Residue replacements in a minibinder directed at a Spo0E family phosphatase

The target was an aspartyl-phosphate phosphatase of the Spo0E family, from Bacillaceae. Its site was a largely helical surface, with a short loop, where hydrophobic side chains lay among charged ones.

Target sequence: MIKTSKSILFKKYNEQIECLRSEMIRTARVLGLNHPKVLYYSREIDRRHNDLIRLKEDGITGLDG

Starting minibinder, 93 residues: SLLERLRDRARGASSPEQLYYLSDFFLSVVKNVPVDDKEADRVLKEFEKKADDLVKTMDLSEEEKETVKSIRKILKKIAERIKYIAEEAAANN

Computed backbone of the complex, before any changes:
Amino acid sequence: MIKTSKSILFKKYNEQIECLRSEMIRTARVLGLNHPKVLYYSREIDRRHNDLIRLKEDGITGLDG
Amino acid sequence: SLLERLRDRARGASSPEQLYYLSDFFLSVVKNVPVDDKEADRVLKEFEKKADDLVKTMDLSEEEKETVKSIRKILKKIAERIKYIAEEAAANN
């Protein structure tokens, strides 16, 4: 079913975010909040958040309508 | 720093959904990573201001209104966490 493709991608992006969050937290606890890897993870998390927002907007613009 | 990045991202948020993701991320930071309570509180104030600005300046859908309610609940949890951190810092003096 076509709707399951969007559900799969939504789930994939959320799983990536949870993984990136966990890695960022682990890194921050070991190496410090201002470590470059922490900032790298935060930028990657932002990208996935934008992917989720874009996925919702694509559905609004016509995939379902 | 990460907190400065969060502050800047909140200032630039253009929708309740974007601010929601940032708020949830901020909560995970204050719960799990040692942070300076005064810096975190300043960032929290920026999130609160942005949530209010979105409500005042946008014609929000019913879904977006629900998102703002969720944001405010998250921000309350962040505030409680920051207060706890501040109280522990004072107690250790």

The site extended from target R21 to K56, with L33 and N34 in the loop. Each design was made from, and compared with, the best one so far, called the parent. All structures and effects on binding reported here came from computation rather than experiment.

The first design carried L3F in binder helix 1, where the leucine only grazed target L33. Following this replacement, the complex was predicted to show improved binding, and the design became the parent. The phenylalanine rested against target L33, probably covering that hydrophobic residue more fully, although binder L2 lost contact with target M24 and binder F25 with target R21.

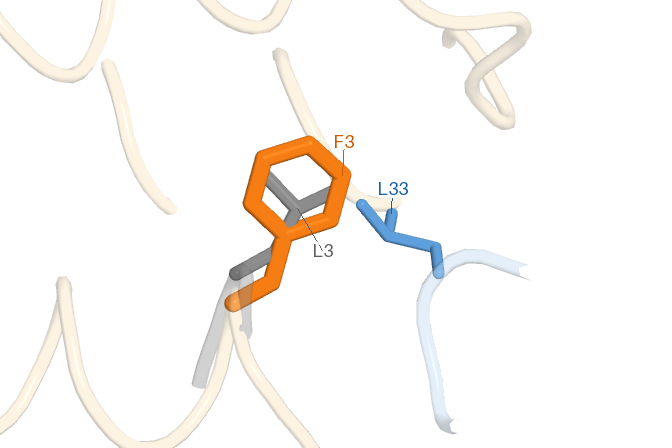
L3F beside target L33, with the old side chain in gray, the new one in orange and target residues in blue. In every panel, a dashed line is a polar contact in that particular model; some don't hold up in repeat predictions, and the text doesn't count them.

S1Y replaced the binder's N-terminal serine, which lightly touched target N34 and L39. Predicted affinity declined steeply from that of the parent. The tyrosine made a backbone hydrogen bond to target N34, but binder F3 came away from target L33, suggesting that the bulky ring disturbed the neighboring packing.

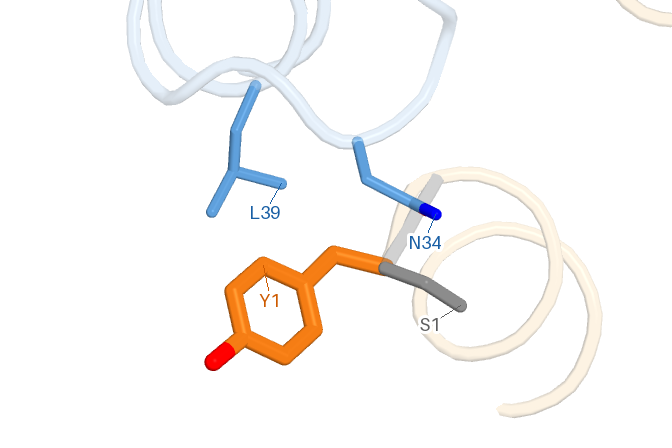
S1Y with target N34 and L39.

V29G removed a helix 2 side chain that made only marginal contact with target M24 and L33. The replacement was predicted to strongly disfavor binding, and the binder could not be placed reliably. Glycine may have destabilized the helix or left a cavity beneath the interface.

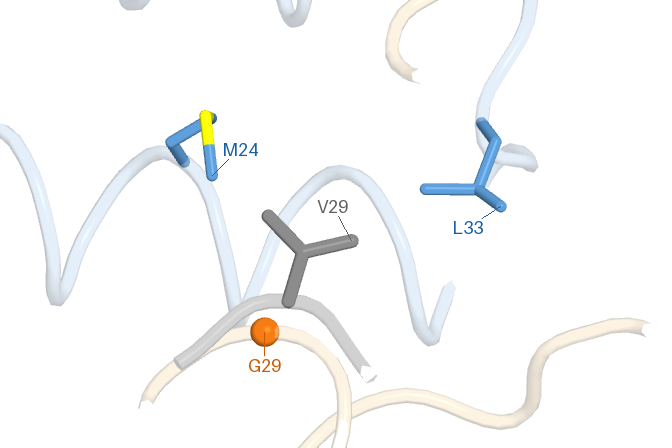
V29G with target M24 and L33.

The next design combined R5H, E17W and N32L. Binder R5 had contacted target S42 and R43 and formed a salt bridge with D46; E17 had touched target I53 and paired with K56; N32 had lain against target I25, with a backbone hydrogen bond to R29. Computed affinity fell sharply. The histidine touched target L39 and hydrogen-bonded to D46, the tryptophan lay on target I53 and K56, and the leucine kept the asparagine's contacts. Both salt bridges and a hydrogen bond to target S42 were gone, but no single replacement could be blamed.

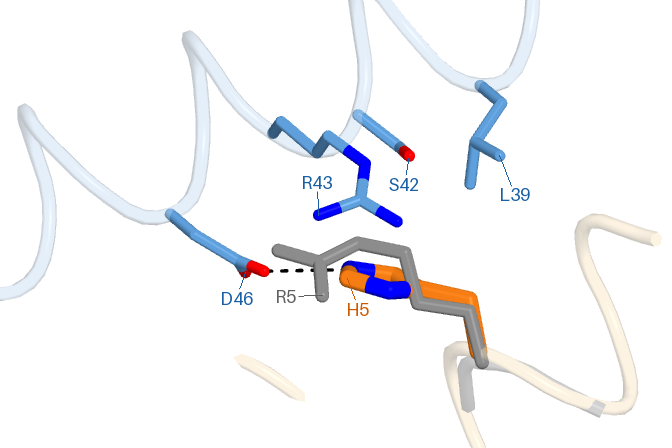
R5H with target L39, S42, R43 and D46.

M58K changed a binder loop residue that had no consistent contact with the target. After the replacement, modelled binding was essentially unchanged, and the parent was retained. The lysine also found no partner, which probably explains the neutral result.

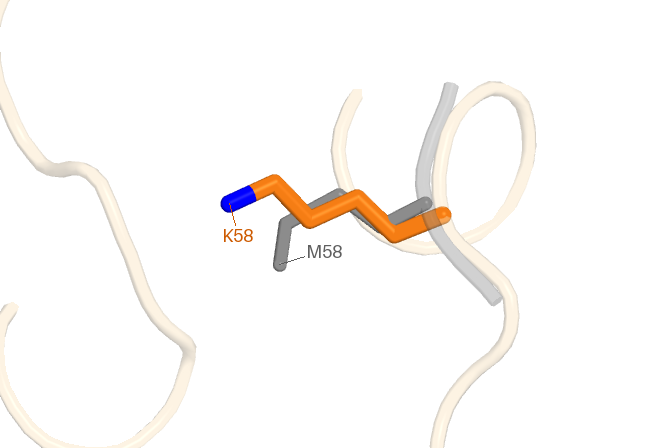
M58K, with no target residue near enough to be drawn.

E17L replaced the helix 2 glutamate that lay against target I53 and formed a salt bridge with K56. Predicted affinity improved over the parent, and the replacement was carried forward with L3F. The leucine touched only target I53. A nonpolar neighbor for that isoleucine was apparently worth more than the ion pair, which may have been weakened by exposure to water.

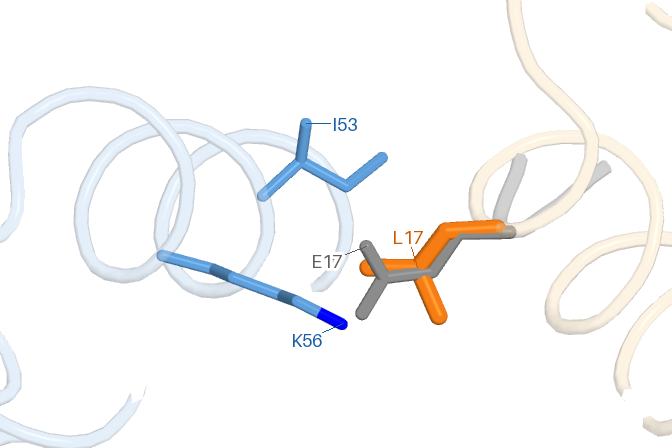
E17L with target I53 and K56.

L2H, D24N and E63D were introduced together. Binder L2 had rested on target L33, while D24 and the helix 4 residue E63 had formed salt bridges with target R21 and K56, respectively. The combination was computed to be highly unfavorable to binding. The histidine reached target L33, N34 and L39, and binder V29 gained contact with target L33, but both salt bridges disappeared. Neutralizing one carboxylate and shortening the other may have cost more than the new contacts supplied.

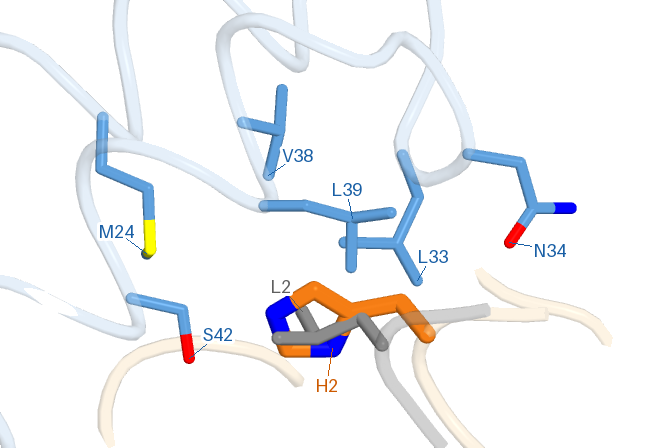
L2H with target M24, L33, N34, V38, L39 and S42.

Another design joined the reversion F3L to F25I and N32Q. Binder F3 had contacted target L33, F25 had sat against target M24, S42 and I45, and N32 had engaged target I25 and R29. Computed affinity rose, and all three replacements entered the parent, which retained E17L. Binder positions 3 and 32 kept their partners, while the new isoleucine lay against target R21, I45 and H49. Binder L2 regained target M24 and made a backbone-to-backbone hydrogen bond with target L33, and binder S28 exchanged packing for a hydrogen bond to target R21. The smaller residue at position 25 may have let the helices settle more closely, although its effect was not isolated.

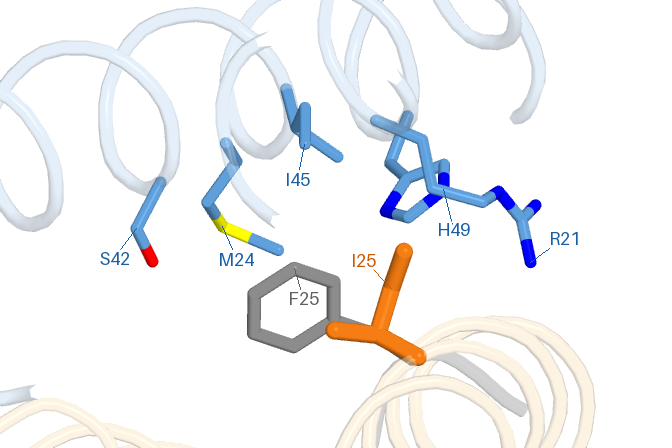
F25I with target R21, M24, S42, I45 and H49.

L2I, Y21E and V29M followed. Binder L2 had nestled against target M24, L33 and V38, Y21 had covered target H49, L52 and I53, and V29 had brushed target M24, I25 and L33. With these replacements, the complex was predicted to show severely impaired binding. No dependable binding geometry emerged. A carboxylate facing the largely hydrophobic patch around target L52 was a plausible cause, though the other changes may have contributed.

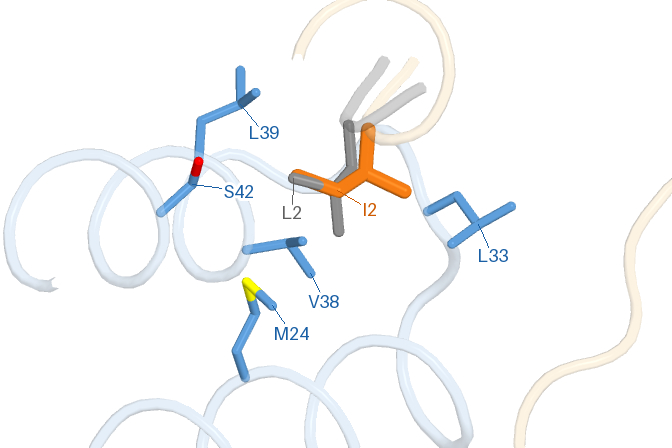
L2I with target M24, L33, V38, L39 and S42.

Y21F removed only the hydroxyl from the helix 2 ring that covered target H49, L52 and I53. Predicted affinity showed no real departure from the parent, which was kept. The phenylalanine had the same partners, implying that the ring mattered more than the hydroxyl.

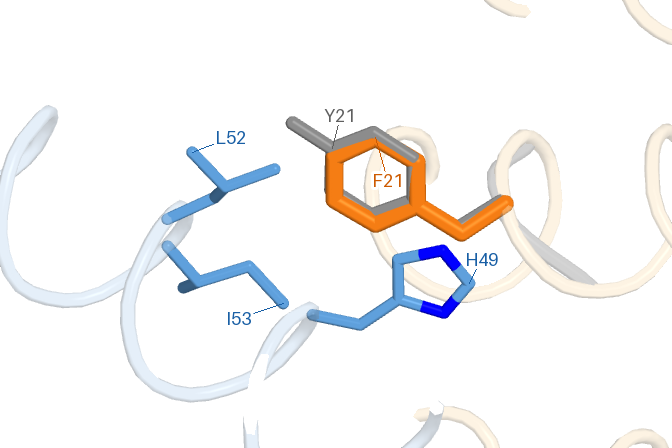
Y21F with target H49, L52 and I53.

S28M, E63S and E64D altered a serine hydrogen-bonded to target R21, a glutamate paired with target K56, and a glutamate without a regular target partner. Together they were expected to weigh heavily against binding. The methionine lay on target R21 and I25, but the hydrogen bond and salt bridge were lost, and binder I25 no longer met target R21. The longer side chain may have disrupted the arrangement around that arginine, compounding the loss of charge at binder position 63.

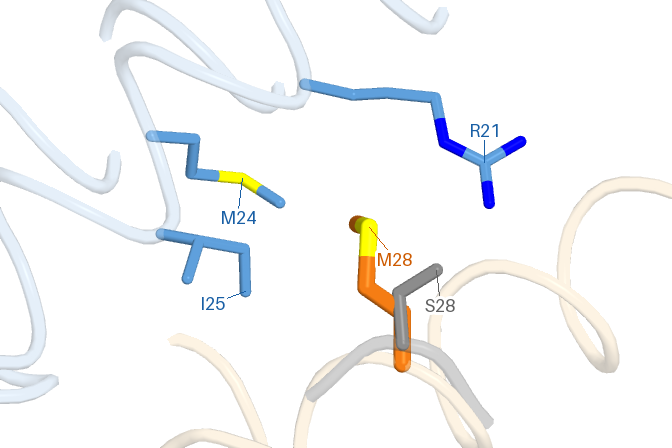
S28M with target R21, M24 and I25.

L3D, D24W and V29M were then combined. Binder L3 had touched target L33, D24 had paired with target R21, and V29 had sat at the fringe of target M24, I25 and L33. The resulting complex showed greatly impaired binding in the prediction, and its contacts were too uncertain to read. Charge beside a leucine, removal of the arginine's acidic partner and crowding by methionine were all possible causes.

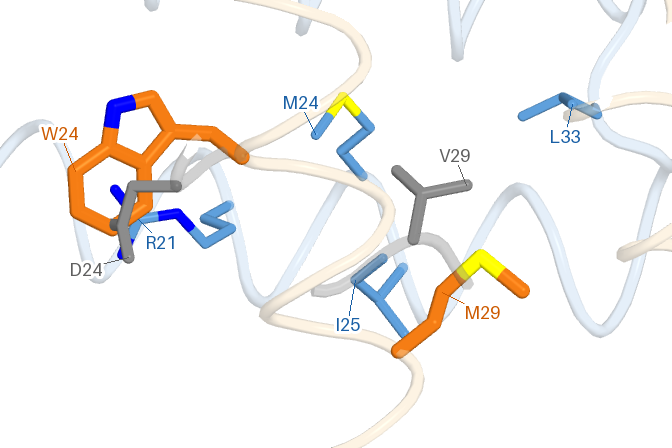
V29M and D24W with target R21, M24, I25 and L33.

V33E changed the binder loop valine that rested on target I25, A28 and L33. Predicted affinity dropped far below that of the parent, and the binder had no well-defined position. This nonpolar patch probably offered nothing to compensate for stripping water from a carboxylate.

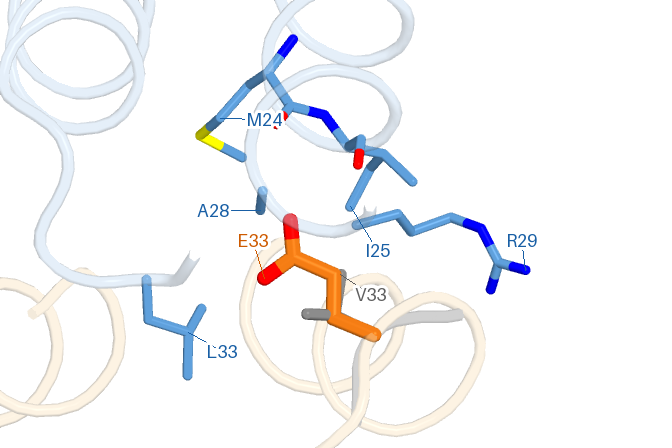
V33E, overlaid on the parent's pose, with target M24, I25, A28, R29 and L33.

R5Y, Y21H and V33A spanned the site. Binder R5 had engaged target S42, R43 and D46, Y21 the patch around target L52, and V33 the patch around target A28. These replacements were predicted to disfavor binding strongly, and no trustworthy arrangement of the complex was obtained. Removing a positive charge while reducing hydrophobic surface at both patches may have left too little to hold the binder in place.

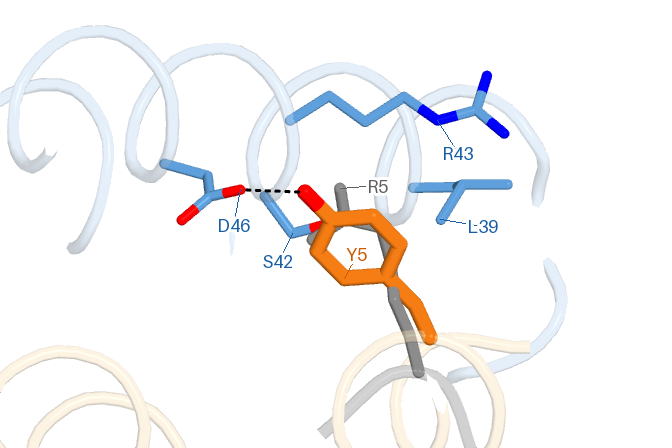
R5Y with target L39, S42, R43 and D46.

R9L, D24E and Q32F came next. Binder R9 and D24 had formed salt bridges with target D46 and R21, respectively, and Q32 had contacted target I25 and R29. Computed affinity went far down. The binder's placement was uncertain, so contacts could not explain the result, although leucine could not have maintained the ion pair with target D46.

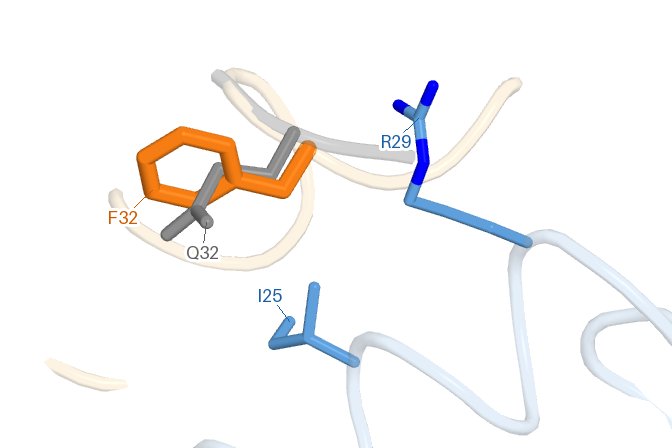
Q32F, overlaid on the parent's pose, with target I25 and R29.

R9H alone replaced the helix 1 arginine that lay against target D46 and paired with its charge. Following R9H, the complex was predicted to bind less well. The histidine scarcely reached target D46, and binder S28 lost its hydrogen bond to target R21. A shorter, mostly neutral side chain was presumably a poor partner for the aspartate.

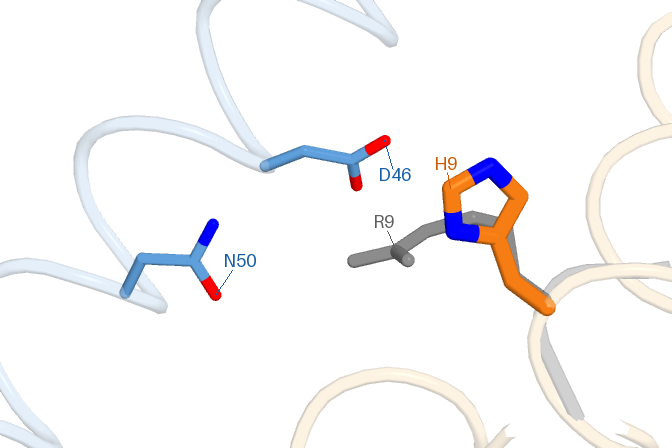
R9H with target D46 and N50.

Y21W enlarged the ring facing target H49, L52 and I53. Modelled affinity declined from the parent. The tryptophan kept target H49 and L52 but lost I53. Binder I25 also parted from target R21 and I45, and binder S28 lost its hydrogen bond, suggesting that the indole shifted helix 2 out of its close fit.

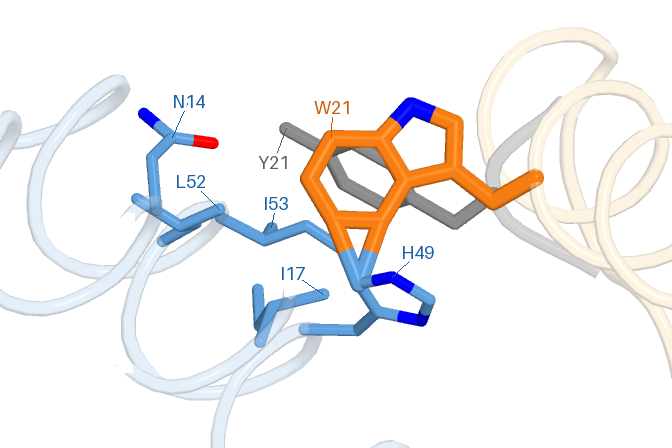
Y21W with target N14, I17, H49, L52 and I53.

Y21Q put a flexible polar side chain in place of the same tyrosine on target H49, L52 and I53. The replacement was predicted to disfavor binding by a wide margin. The glutamine retained only target H49, and binder I25 lost contact with target R21. Leaving both aliphatic residues of the patch uncovered probably explained why the penalty exceeded that of tryptophan.

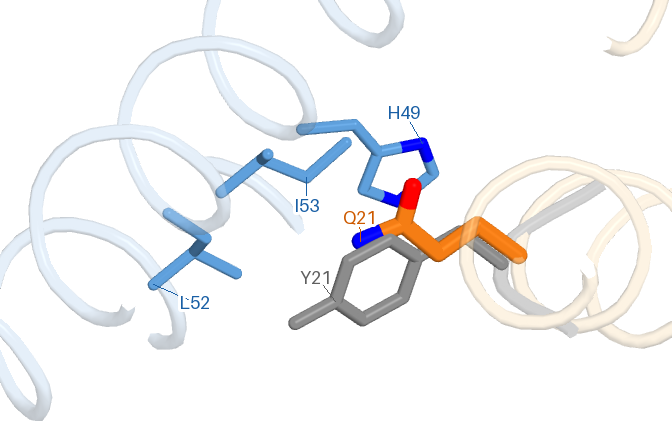
Y21Q with target H49, L52 and I53.

The best design overall was the parent established by F3L, F25I and N32Q. Because position 3 had reverted, it differed from the start only by E17L, F25I and N32Q. It was predicted to bind far better than the starting design, and its interface was modelled with confidence.

Final sequence: SLLERLRDRARGASSPLQLYYLSDIFLSVVKQVPVDDKEADRVLKEFEKKADDLVKTMDLSEEEKETVKSIRKILKKIAERIKYIAEEAAANN

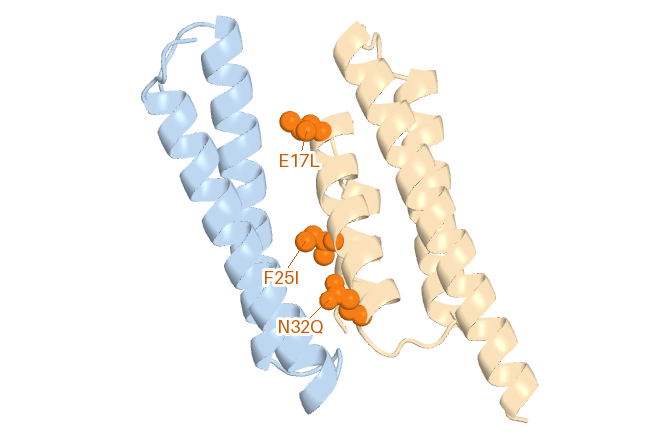
The whole final complex, with the target in pale blue, the binder in pale orange and side chains that differ from the start as orange spheres.

The predictions favored a binder that covered two hydrophobic regions of the target and matched the charges between them. Near the target loop, binder L2, L3 and V33 supplied aliphatic cover for target M24, I25, A28, L33 and V38, with binder Q32 alongside at target I25 and R29. Phenylalanine also served at binder position 3. Around target H49, L52 and I53, binder position 21 was best filled by tyrosine or phenylalanine, and leucine was preferred to glutamate at position 17. Isoleucine fitted between the regions at binder position 25, though it was tested only in combination.

The favored polar arrangement placed binder R5 and R9 against target D46, binder D24 and S28 against target R21, and binder E63 against target K56. Of these, only R9 was probed by a single replacement. The predictions argued against glutamate at binder position 33, glutamine or tryptophan at 21, histidine at 9, tyrosine at 1 and glycine at 29, the last two even though the original residues had made little contact with the target.